A minibinder against a reelin domain-containing protein from Methylococcales

The target is a reelin domain-containing protein from Methylococcales, and the sequence shown may be one domain of it. Its binding site combines a largely nonpolar N-terminal helix, neighboring loops, and strands on which basic side chains lie among hydrophobic ones.

Target sequence: MKPTHFIMLALLLTANVCWAYGGGGGGTKACSKPKFGNFAPDPKTEAQAGSEFSFMASKNTYPNTIKVALKGQPVELKVTDKNEAGFLVSGVVPQNLKGSFARVAISAESQGNCSGSDGWLLKIAP

Starting binder, with 93 residues and four helices: NSMLAFQVRQAFNVVKGMGKLSAFKPLILMLREVAEQVQVSEDKREDLFDIVKEMMNLYNEMKEYEGKISKSDYNDFADDMKQMADKFAKVIQ

Backbone model:
Amino acid sequence: MKPTHFIMLALLLTANVCWAYGGGGGGTKACSKPKFGNFAPDPKTEAQAGSEFSFMASKNTYPNTIKVALKGQPVELKVTDKNEAGFLVSGVVPQNLKGSFARVAISAESQGNCSGSDGWLLKIAP
Amino acid sequence: NSMLAFQVRQAFNVVKGMGKLSAFKPLILMLREVAEQVQVSEDKREDLFDIVKEMMNLYNEMKEYEGKISKSDYNDFADDMKQMADKFAKVIQ
């Protein structure tokens, strides 16, 4: 391993210690970030290309701001309002991702001008 | 914290070049330590922990397939890690 790699890691450790003792910043604003869950299929279940993936987005999410990409490829979404439960979001695994691992990358905005992201890994069948 | 932000970005650039999935774990754990101790607002600290959680979840999912992933799969994983590291860096700078 080259010395520059160890130097970078050592600097992160040193900087972490050196910068830890200060006081916190100023006041905070209320910020209700979007939250995501109920990922389907789960990471341990093999997905088929052309099959549906889904997740829930929290009620405070602006549904028109929800974006999803699989392996960097944007995917069209169906967003269903589930009232108090939030939004059920679904899309289709692209056919061209057969036989690959693709992260479902989620982003969205919410009330209070917050943003958030999340995701999970799909293993896509050949 | 602009020096630390630079170092975070560079560490993930370097580790991507090593081609080893396992090399990401200690870096993610180091970012968790940074998130615990860096001088930021509570909102920003929550953002940092969310990013670290995302990184660790992706690492743990991908680790189960170590030795079975293609070079293309590794590069996509490493690029996702670099993107999350960049988000982390932006919060602390």
């Amino acid at each position: 391993m080259k010395p520059t790699h160890f130097i970078m890691l050592a600097l992160l450790l040193t900087a972490n210690v050196c910068w830890a003792y200060g006081g916190g910043g100023g006041g905070t604003k209320a910020c209700s970030k979007p939250k995501f869950g109920n990922f389907a299929p789960d990471p341990k279940t093999e997905a088929q290309a052309g099959s549906e993936f889904s997740f829930m987005a929290s009620k405070n999410t602006y549904p028109n701001t929800i974006k999803v990409a699989l392996k960097g490829q944007p995917v069209e979404l169906k967003v269903t309002d589930k009232n108090e439960a939030g939004f059920l979001v679904s899309g289709v695994v692209p056919q061209n991702l057969k036989g690959s691992f693709a992260r479902v990358a989620i982003s969205a905005e919410s009330q209070g001008n917050c943003s958030g992201s999340d995701g999970w890994l799909l293993k896509i069948a050949p | 914290n602009s020096m630390l932000a630079f170092q975070v970005r560079q560490a993930f650039n370097v580790v991507k070049g090593m081609g080893k999935l396992s090399a990401f774990k200690p870096l993610i754990l180091m970012l968790r330590e940074v998130a615990e101790q860096v001088q930021v607002s509570e909102d920003k600290r929550e953002d940092l922990f969310d990013i670290v959680k995302e990184m660790m979840n992706l690492y743990n999912e991908m680790k189960e397939y170590e030795g079975k992933i293609s070079k293309s799969d590794y590069n996509d994983f490493a690029d996702d890690m670099k993107q999350m590291a960049d988000k982390f860096a932006k919060v602390i700078q």

All structures and binding effects here are model predictions, and experiments might show something different. Each variant is compared with the parent sequence, meaning the best design so far.

1. K68E reverses the charge of the binder's loop residue Lys68, which only grazes target Phe101. Swapping in glutamate is predicted to give a stronger binder. Glu68 rests against Phe101 and forms a salt bridge with target Lys123, while binder Glu61 gains contact with target Trp120 and binder Tyr65 hydrogen-bonds to the backbone of target Pro43. The likely benefit is that an acid now faces a positive site. K68E is carried forward.

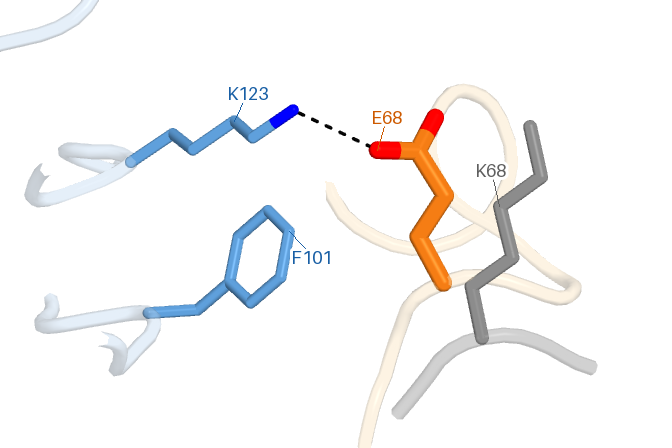
K68E beside target Phe101 and Lys123, with the old side chain in gray, the new one in orange and target residues in blue. Throughout, dashed lines are the polar contacts of just the one model drawn; the text goes by what most predictions agree on, which may be fewer bonds.

2. M30F replaces Met30, in binder helix 2, which lies against target Leu13. The variant shows essentially unchanged predicted binding. The pose shifts, and Phe30 merely brushes target Asn16. The rigid ring apparently finds no better fit along the target helix than flexible methionine does, and the parent sequence stays.

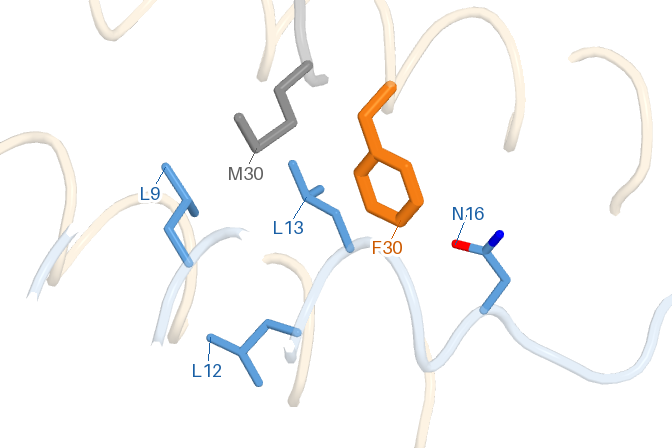
M30F with target Leu9, Leu12, Leu13 and Asn16.

3. V14Y enlarges Val14, in binder helix 1, which has no consistent target contact in the parent sequence. For V14Y, computed binding is steady. Tyrosine also finds no lasting partner, which probably explains the lack of effect. The mutation is not kept.

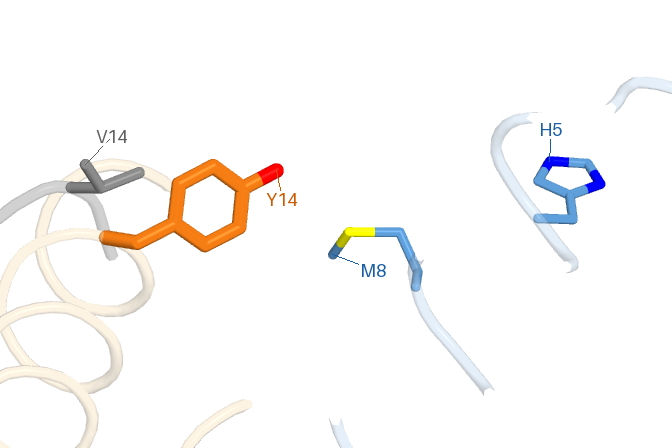
V14Y with target His5 and Met8.

4. D73F removes Asp73, in binder helix 4, which forms a salt bridge with target Lys71 and both touches target Phe101 and hydrogen-bonds to its backbone. The variant's predicted affinity falls sharply. Phe73 lies against target Gly99, Ser100 and Phe101, but binder Glu68 and Ile69 lose their contacts with Phe101. Added nonpolar surface seems a poor exchange for two polar bonds and the neighbors' packing. Asp73 stays.

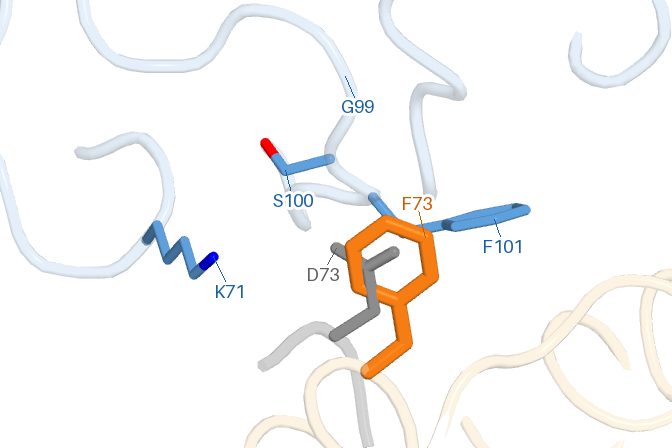
D73F with target Lys71, Gly99, Ser100 and Phe101.

5. V38W, D43W and E61M come together. The binder's loop residue Val38 has no regular partner, while in helix 3 Asp43 touches target Lys29, and Glu61 contacts target Trp120 and Leu121 and hydrogen-bonds to the Leu121 backbone. These swaps are expected to leave a far weaker binder. In a different pose, Trp38 meets target Arg103, Trp120 and Leu121, and neither Trp43 nor Met61 holds a contact. Methionine's inability to replace the glutamate hydrogen bond may contribute, but the three effects cannot be separated. None is kept.

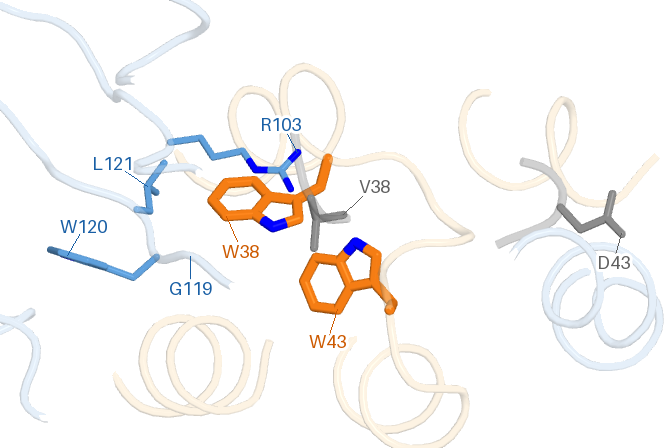
V38W and D43W with target Arg103, Gly119, Trp120 and Leu121, the parent binder overlaid on the new pose.

6. E68N puts a shorter, neutral side chain in place of binder Glu68, which touches target Phe101 and pairs with target Lys123. The variant shows reduced binding in the model. Asn68 keeps neither contact, and the bridge from binder Asp73 to target Lys71 also disappears. Since glutamate outperforms both lysine and asparagine, this position probably benefits from negative charge with enough reach. Glu68 is retained.

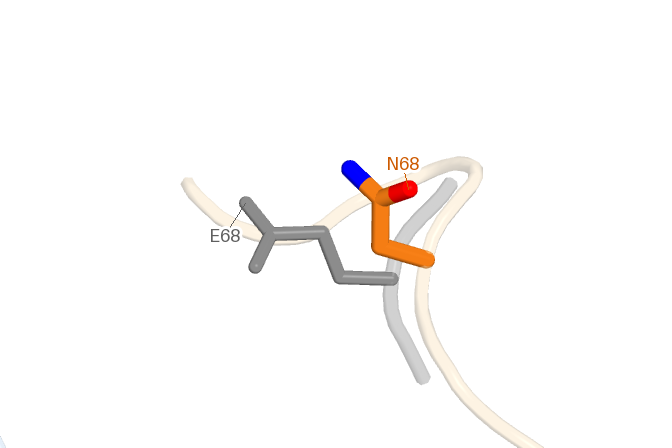
E68N, with the parent binder overlaid on the new pose and no target residue drawn.

7. V40L, D43Q and D73W alter binder Val40, a loop residue without a stable contact; Asp43, which touches target Lys29; and Asp73, the partner of target Lys71 and Phe101. For this combination, predicted binding is much lower. Leu40 remains unengaged, and Gln43 skims target Lys29, Cys31 and Lys33. Trp73 touches Phe101 without the polar bonds, and binder Glu68 and Ile69 again lose that ring. The resemblance to D73F suggests trouble at position 73, although the other mutations may contribute. The parent sequence stands.

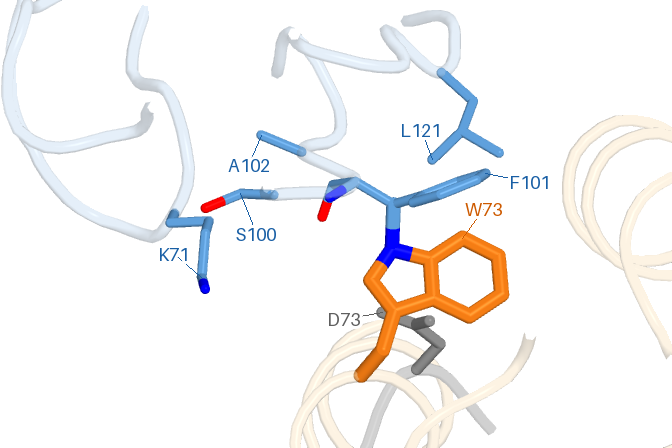
D73W with target Lys71, Ser100, Phe101, Ala102 and Leu121.

8. M62Y changes Met62, in binder helix 3, which sits against target Leu121. The variant's computed affinity is maintained. Tyr62 keeps that contact, although target Phe101 loses its packing with binder Glu68 and its hydrogen bond with binder Asp73. An aromatic ring seems an adequate nonpolar partner for leucine, but it brings no advantage and is not adopted.

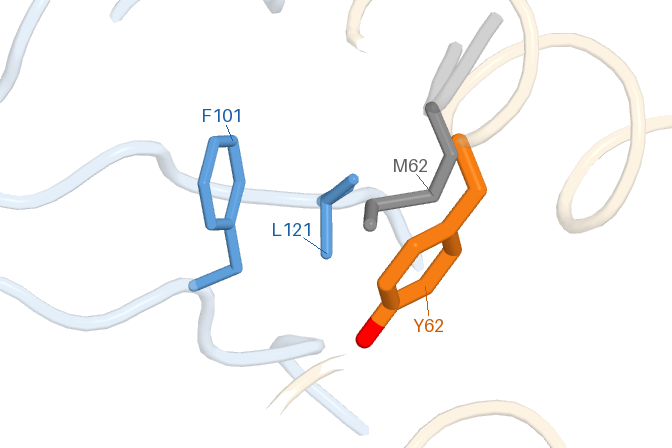
M62Y with target Phe101 and Leu121.

9. D47Q and E68K remove two binder acids: Asp47 in helix 3, paired with target Lys33, and Glu68, paired with target Lys123. Swapping in both is predicted to leave a much weaker binder. The pose shifts, with Gln47 only grazing Lys33 and Lys68 only grazing target Phe101. Losing both salt bridges is the likely cause. The drop exceeds the earlier gain from K68E, which hints that Asp47 matters too. Both acids stay.

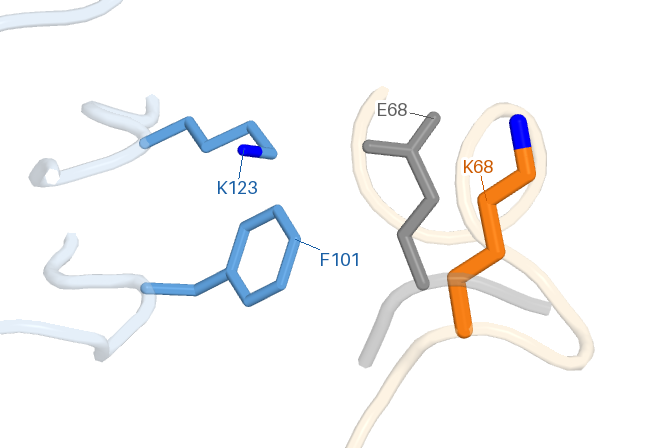
E68K with target Phe101 and Lys123.

10. D50W and D80E change Asp50 in binder helix 3, which bridges to target Lys33, and Asp80 in helix 4, which scarcely reaches target Arg103. The variant shows improved predicted binding. Trp50 gives up the bridge and hydrogen-bonds to the backbone of target Ser117, while Glu80 forms a salt bridge with Arg103. Binder Glu54 gains a hydrogen bond to the backbone of target Asp118, though it also nears that residue's negative charge. The indole's hydrogen bond, the longer acid or both could explain the gain. Both mutations enter the parent sequence.

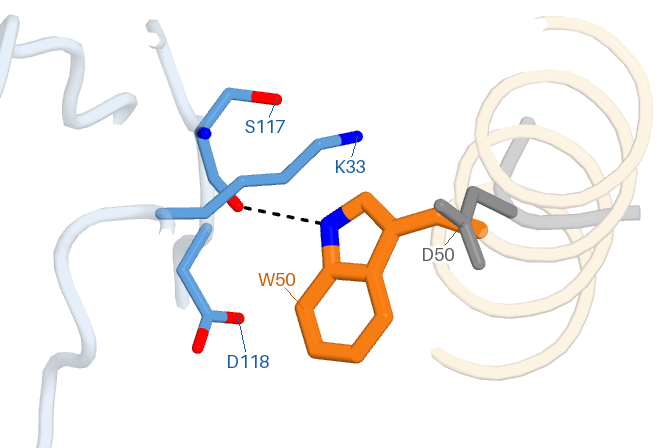
D50W with target Lys33, Ser117 and Asp118.

11. Q7D, E46L and S72D affect three binder helices. Gln7 in helix 1 lies against target Leu12, while Glu46 in helix 3 and Ser72 in helix 4 lightly touch target Lys29 and Lys71, respectively. For this set, modelled binding is steady. Asp7 still meets Leu12, Leu46 has no lasting contact, and Asp72 bridges to Lys71. That lysine already pairs with binder Asp73 and Asp76, so another acid may add little, or the mutations may offset one another. None is carried forward.

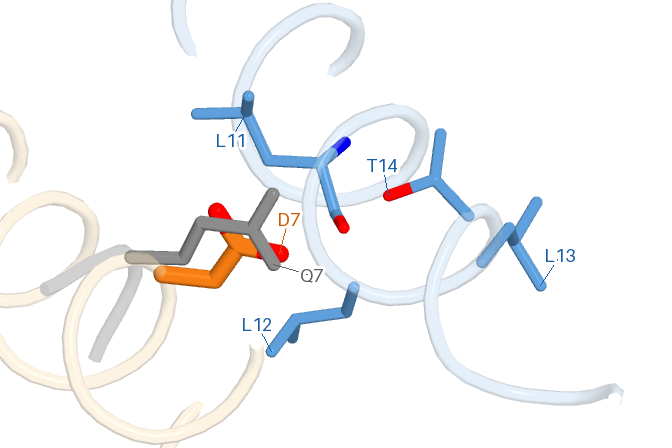
Q7D with target Leu11, Leu12, Leu13 and Thr14.

12. N1D and D43N alter the binder's terminal Asn1, which brushes target Asn16, and Asp43, which now touches target Lys29 and hydrogen-bonds to its backbone. The variant's predicted affinity is about the same. Asp1 grazes target Ala20, and Asn43 makes only faint contact with target Thr28, Lys29 and Ala30. The lost hydrogen bond therefore appears to count for little. The parent sequence is unchanged.

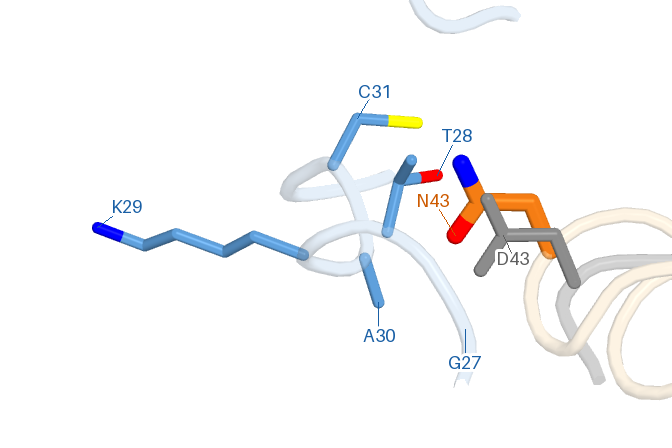
D43N with the target segment from Gly27 to Cys31.

13. Q39L and D73Y replace the binder's loop residue Gln39, which rests on target Tyr21, and Asp73, with its bonds to target Lys71 and Phe101. The swaps are expected to leave a far weaker binder. The model cannot place the variant reliably, so its contacts offer no explanation. Q39L is not tested alone, but every aromatic residue tried at position 73 accompanies a large loss. Neither mutation is kept.

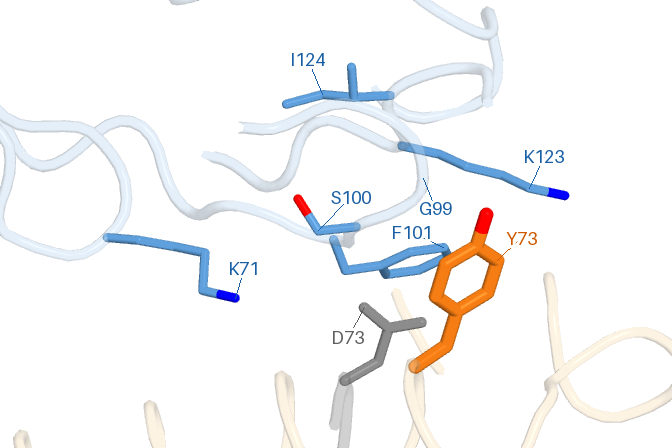
D73Y with target residues including Lys71, Ser100, Phe101 and Lys123.

14. Q37R adds a positive charge at Gln37, in binder helix 2, which skims target Val17 and Trp19. The variant shows no clear change in computed binding. Arg37 settles against Val17, and binder Met18 gains contact with target His5 as binder Gln7 loses target Leu12. The arginine finds no charged partner, and the packing changes may cancel. Gln37 remains.

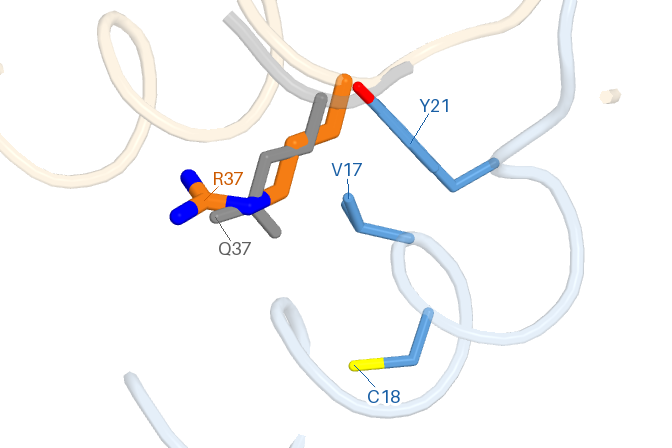
Q37R with target Val17, Cys18 and Tyr21.

15. M62E introduces an acid where binder Met62 lies against target Leu121. For M62E, predicted binding is far lower. Glu62 hardly reaches the leucine, and contacts gained elsewhere do not compensate. Because methionine and tyrosine serve about equally well, the position probably needs nonpolar bulk, whereas a carboxylate would shed water without gaining a partner. Met62 is retained.

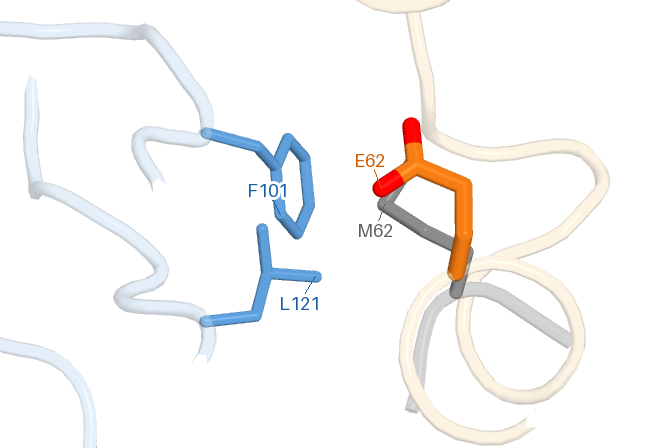
M62E with target Phe101 and Leu121.

16. Q37F and Y65T change binder Gln37, loosely adjoining target Val17 and Trp19, and Tyr65 in helix 3, which contacts target Phe101, Leu121 and Lys123 and hydrogen-bonds to the backbone of target Pro43. The variant's modelled affinity decreases greatly. No dependable pose emerges. Threonine is plausibly too small to span the surface that tyrosine covers, although an effect of Phe37 cannot be excluded. The pair is discarded.

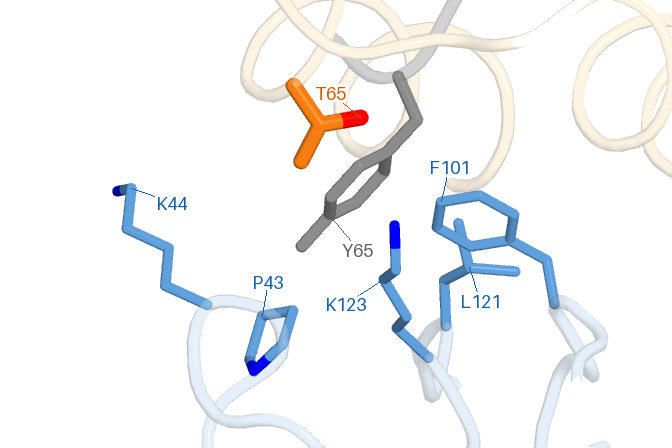
Y65T with target Pro43, Lys44, Phe101, Leu121 and Lys123.

17. L4I, Q7F and E54W alter binder Leu4, which grazes target Leu13; Gln7, which touches target Leu12; and Glu54 in helix 3, which bridges to target Arg103 and hydrogen-bonds to target Ser117 and the Asp118 backbone. Swapping in all three is predicted to give a much weaker binder. Its placement is too uncertain for contacts to be assigned. Tryptophan could hardly reproduce the polar network of Glu54, a reasonable explanation that this variant does not isolate. The parent sequence stands.

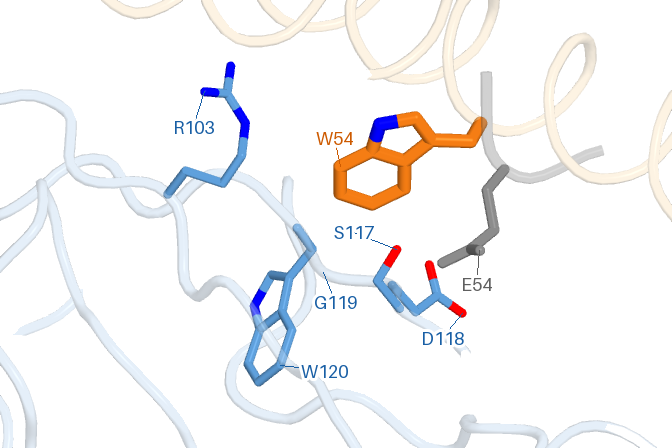
E54W with target Arg103, Ser117, Asp118, Gly119 and Trp120.

18. Q7Y, L58Y and D76N replace binder Gln7, against target Leu12; Leu58 in helix 3, against target Arg103; and Asp76 in helix 4, which touches and bridges to target Lys71. The variant shows improved binding in the model. The pose shifts, with Tyr7 on target Thr14, Tyr58 on Arg103, and Asn76 still against Lys71 but without the bridge. Binder Glu64 gains a salt bridge to target Lys44, while binder Glu80 loses its bridge to Arg103. Tyrosine rings often associate favorably with arginine, which may help here, but no single mutation can be credited. All three are kept.

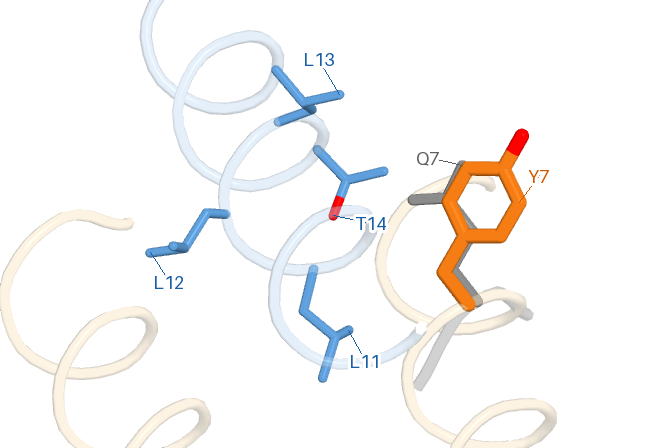
Q7Y with target Leu11, Leu12, Leu13 and Thr14.

Variant 18 is the best design overall, carrying Q7Y, D50W, L58Y, K68E, D76N and D80E. It is predicted to bind far better than the starting binder, and its interface is modelled with confidence.

Final sequence: NSMLAFYVRQAFNVVKGMGKLSAFKPLILMLREVAEQVQVSEDKREDLFWIVKEMMNYYNEMKEYEGEISKSDYNNFADEMKQMADKFAKVIQ

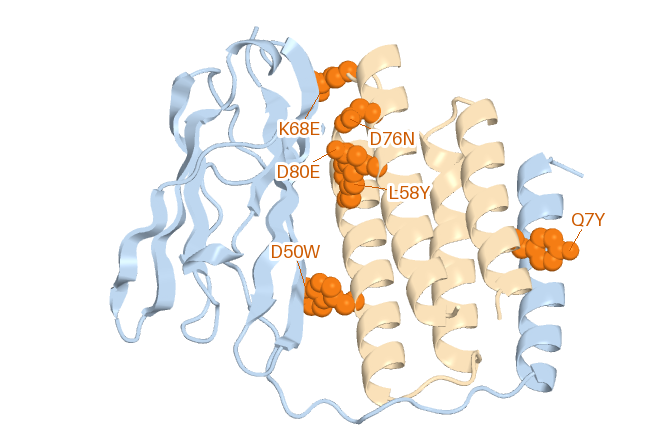
The final complex, with the target in pale blue, the binder in pale orange and side chains that differ from the start as orange spheres.

The predictions favor a binder whose helices 3 and 4, with the loop between them, present acids to the target's basic residues. The clearest cases are binder Glu68, facing target Lys123, and binder Asp73, engaging target Lys71 and the Phe101 backbone. Combined mutations lend less direct support to binder Asp47 opposite target Lys33 and binder Glu54 opposite target Arg103 and Ser117.

Among these charges, target Phe101 and Leu121 appear to want nonpolar cover: methionine or tyrosine at binder position 62, and probably a large aromatic residue at 65. Binder Trp50 with Glu80, and Tyr7 with Tyr58 and Asn76, are favored as groups. The changes tried alone at binder positions 14, 30 and 37, near the target's N-terminal helix, make little predicted difference.

The predictions disfavor aromatic residues at binder position 73, an acid at 62, and lysine or asparagine at 68. They also counsel caution in replacing binder Asp47, Glu54, Glu61 or Tyr65, each of which is lost in a combination with much weaker predicted binding.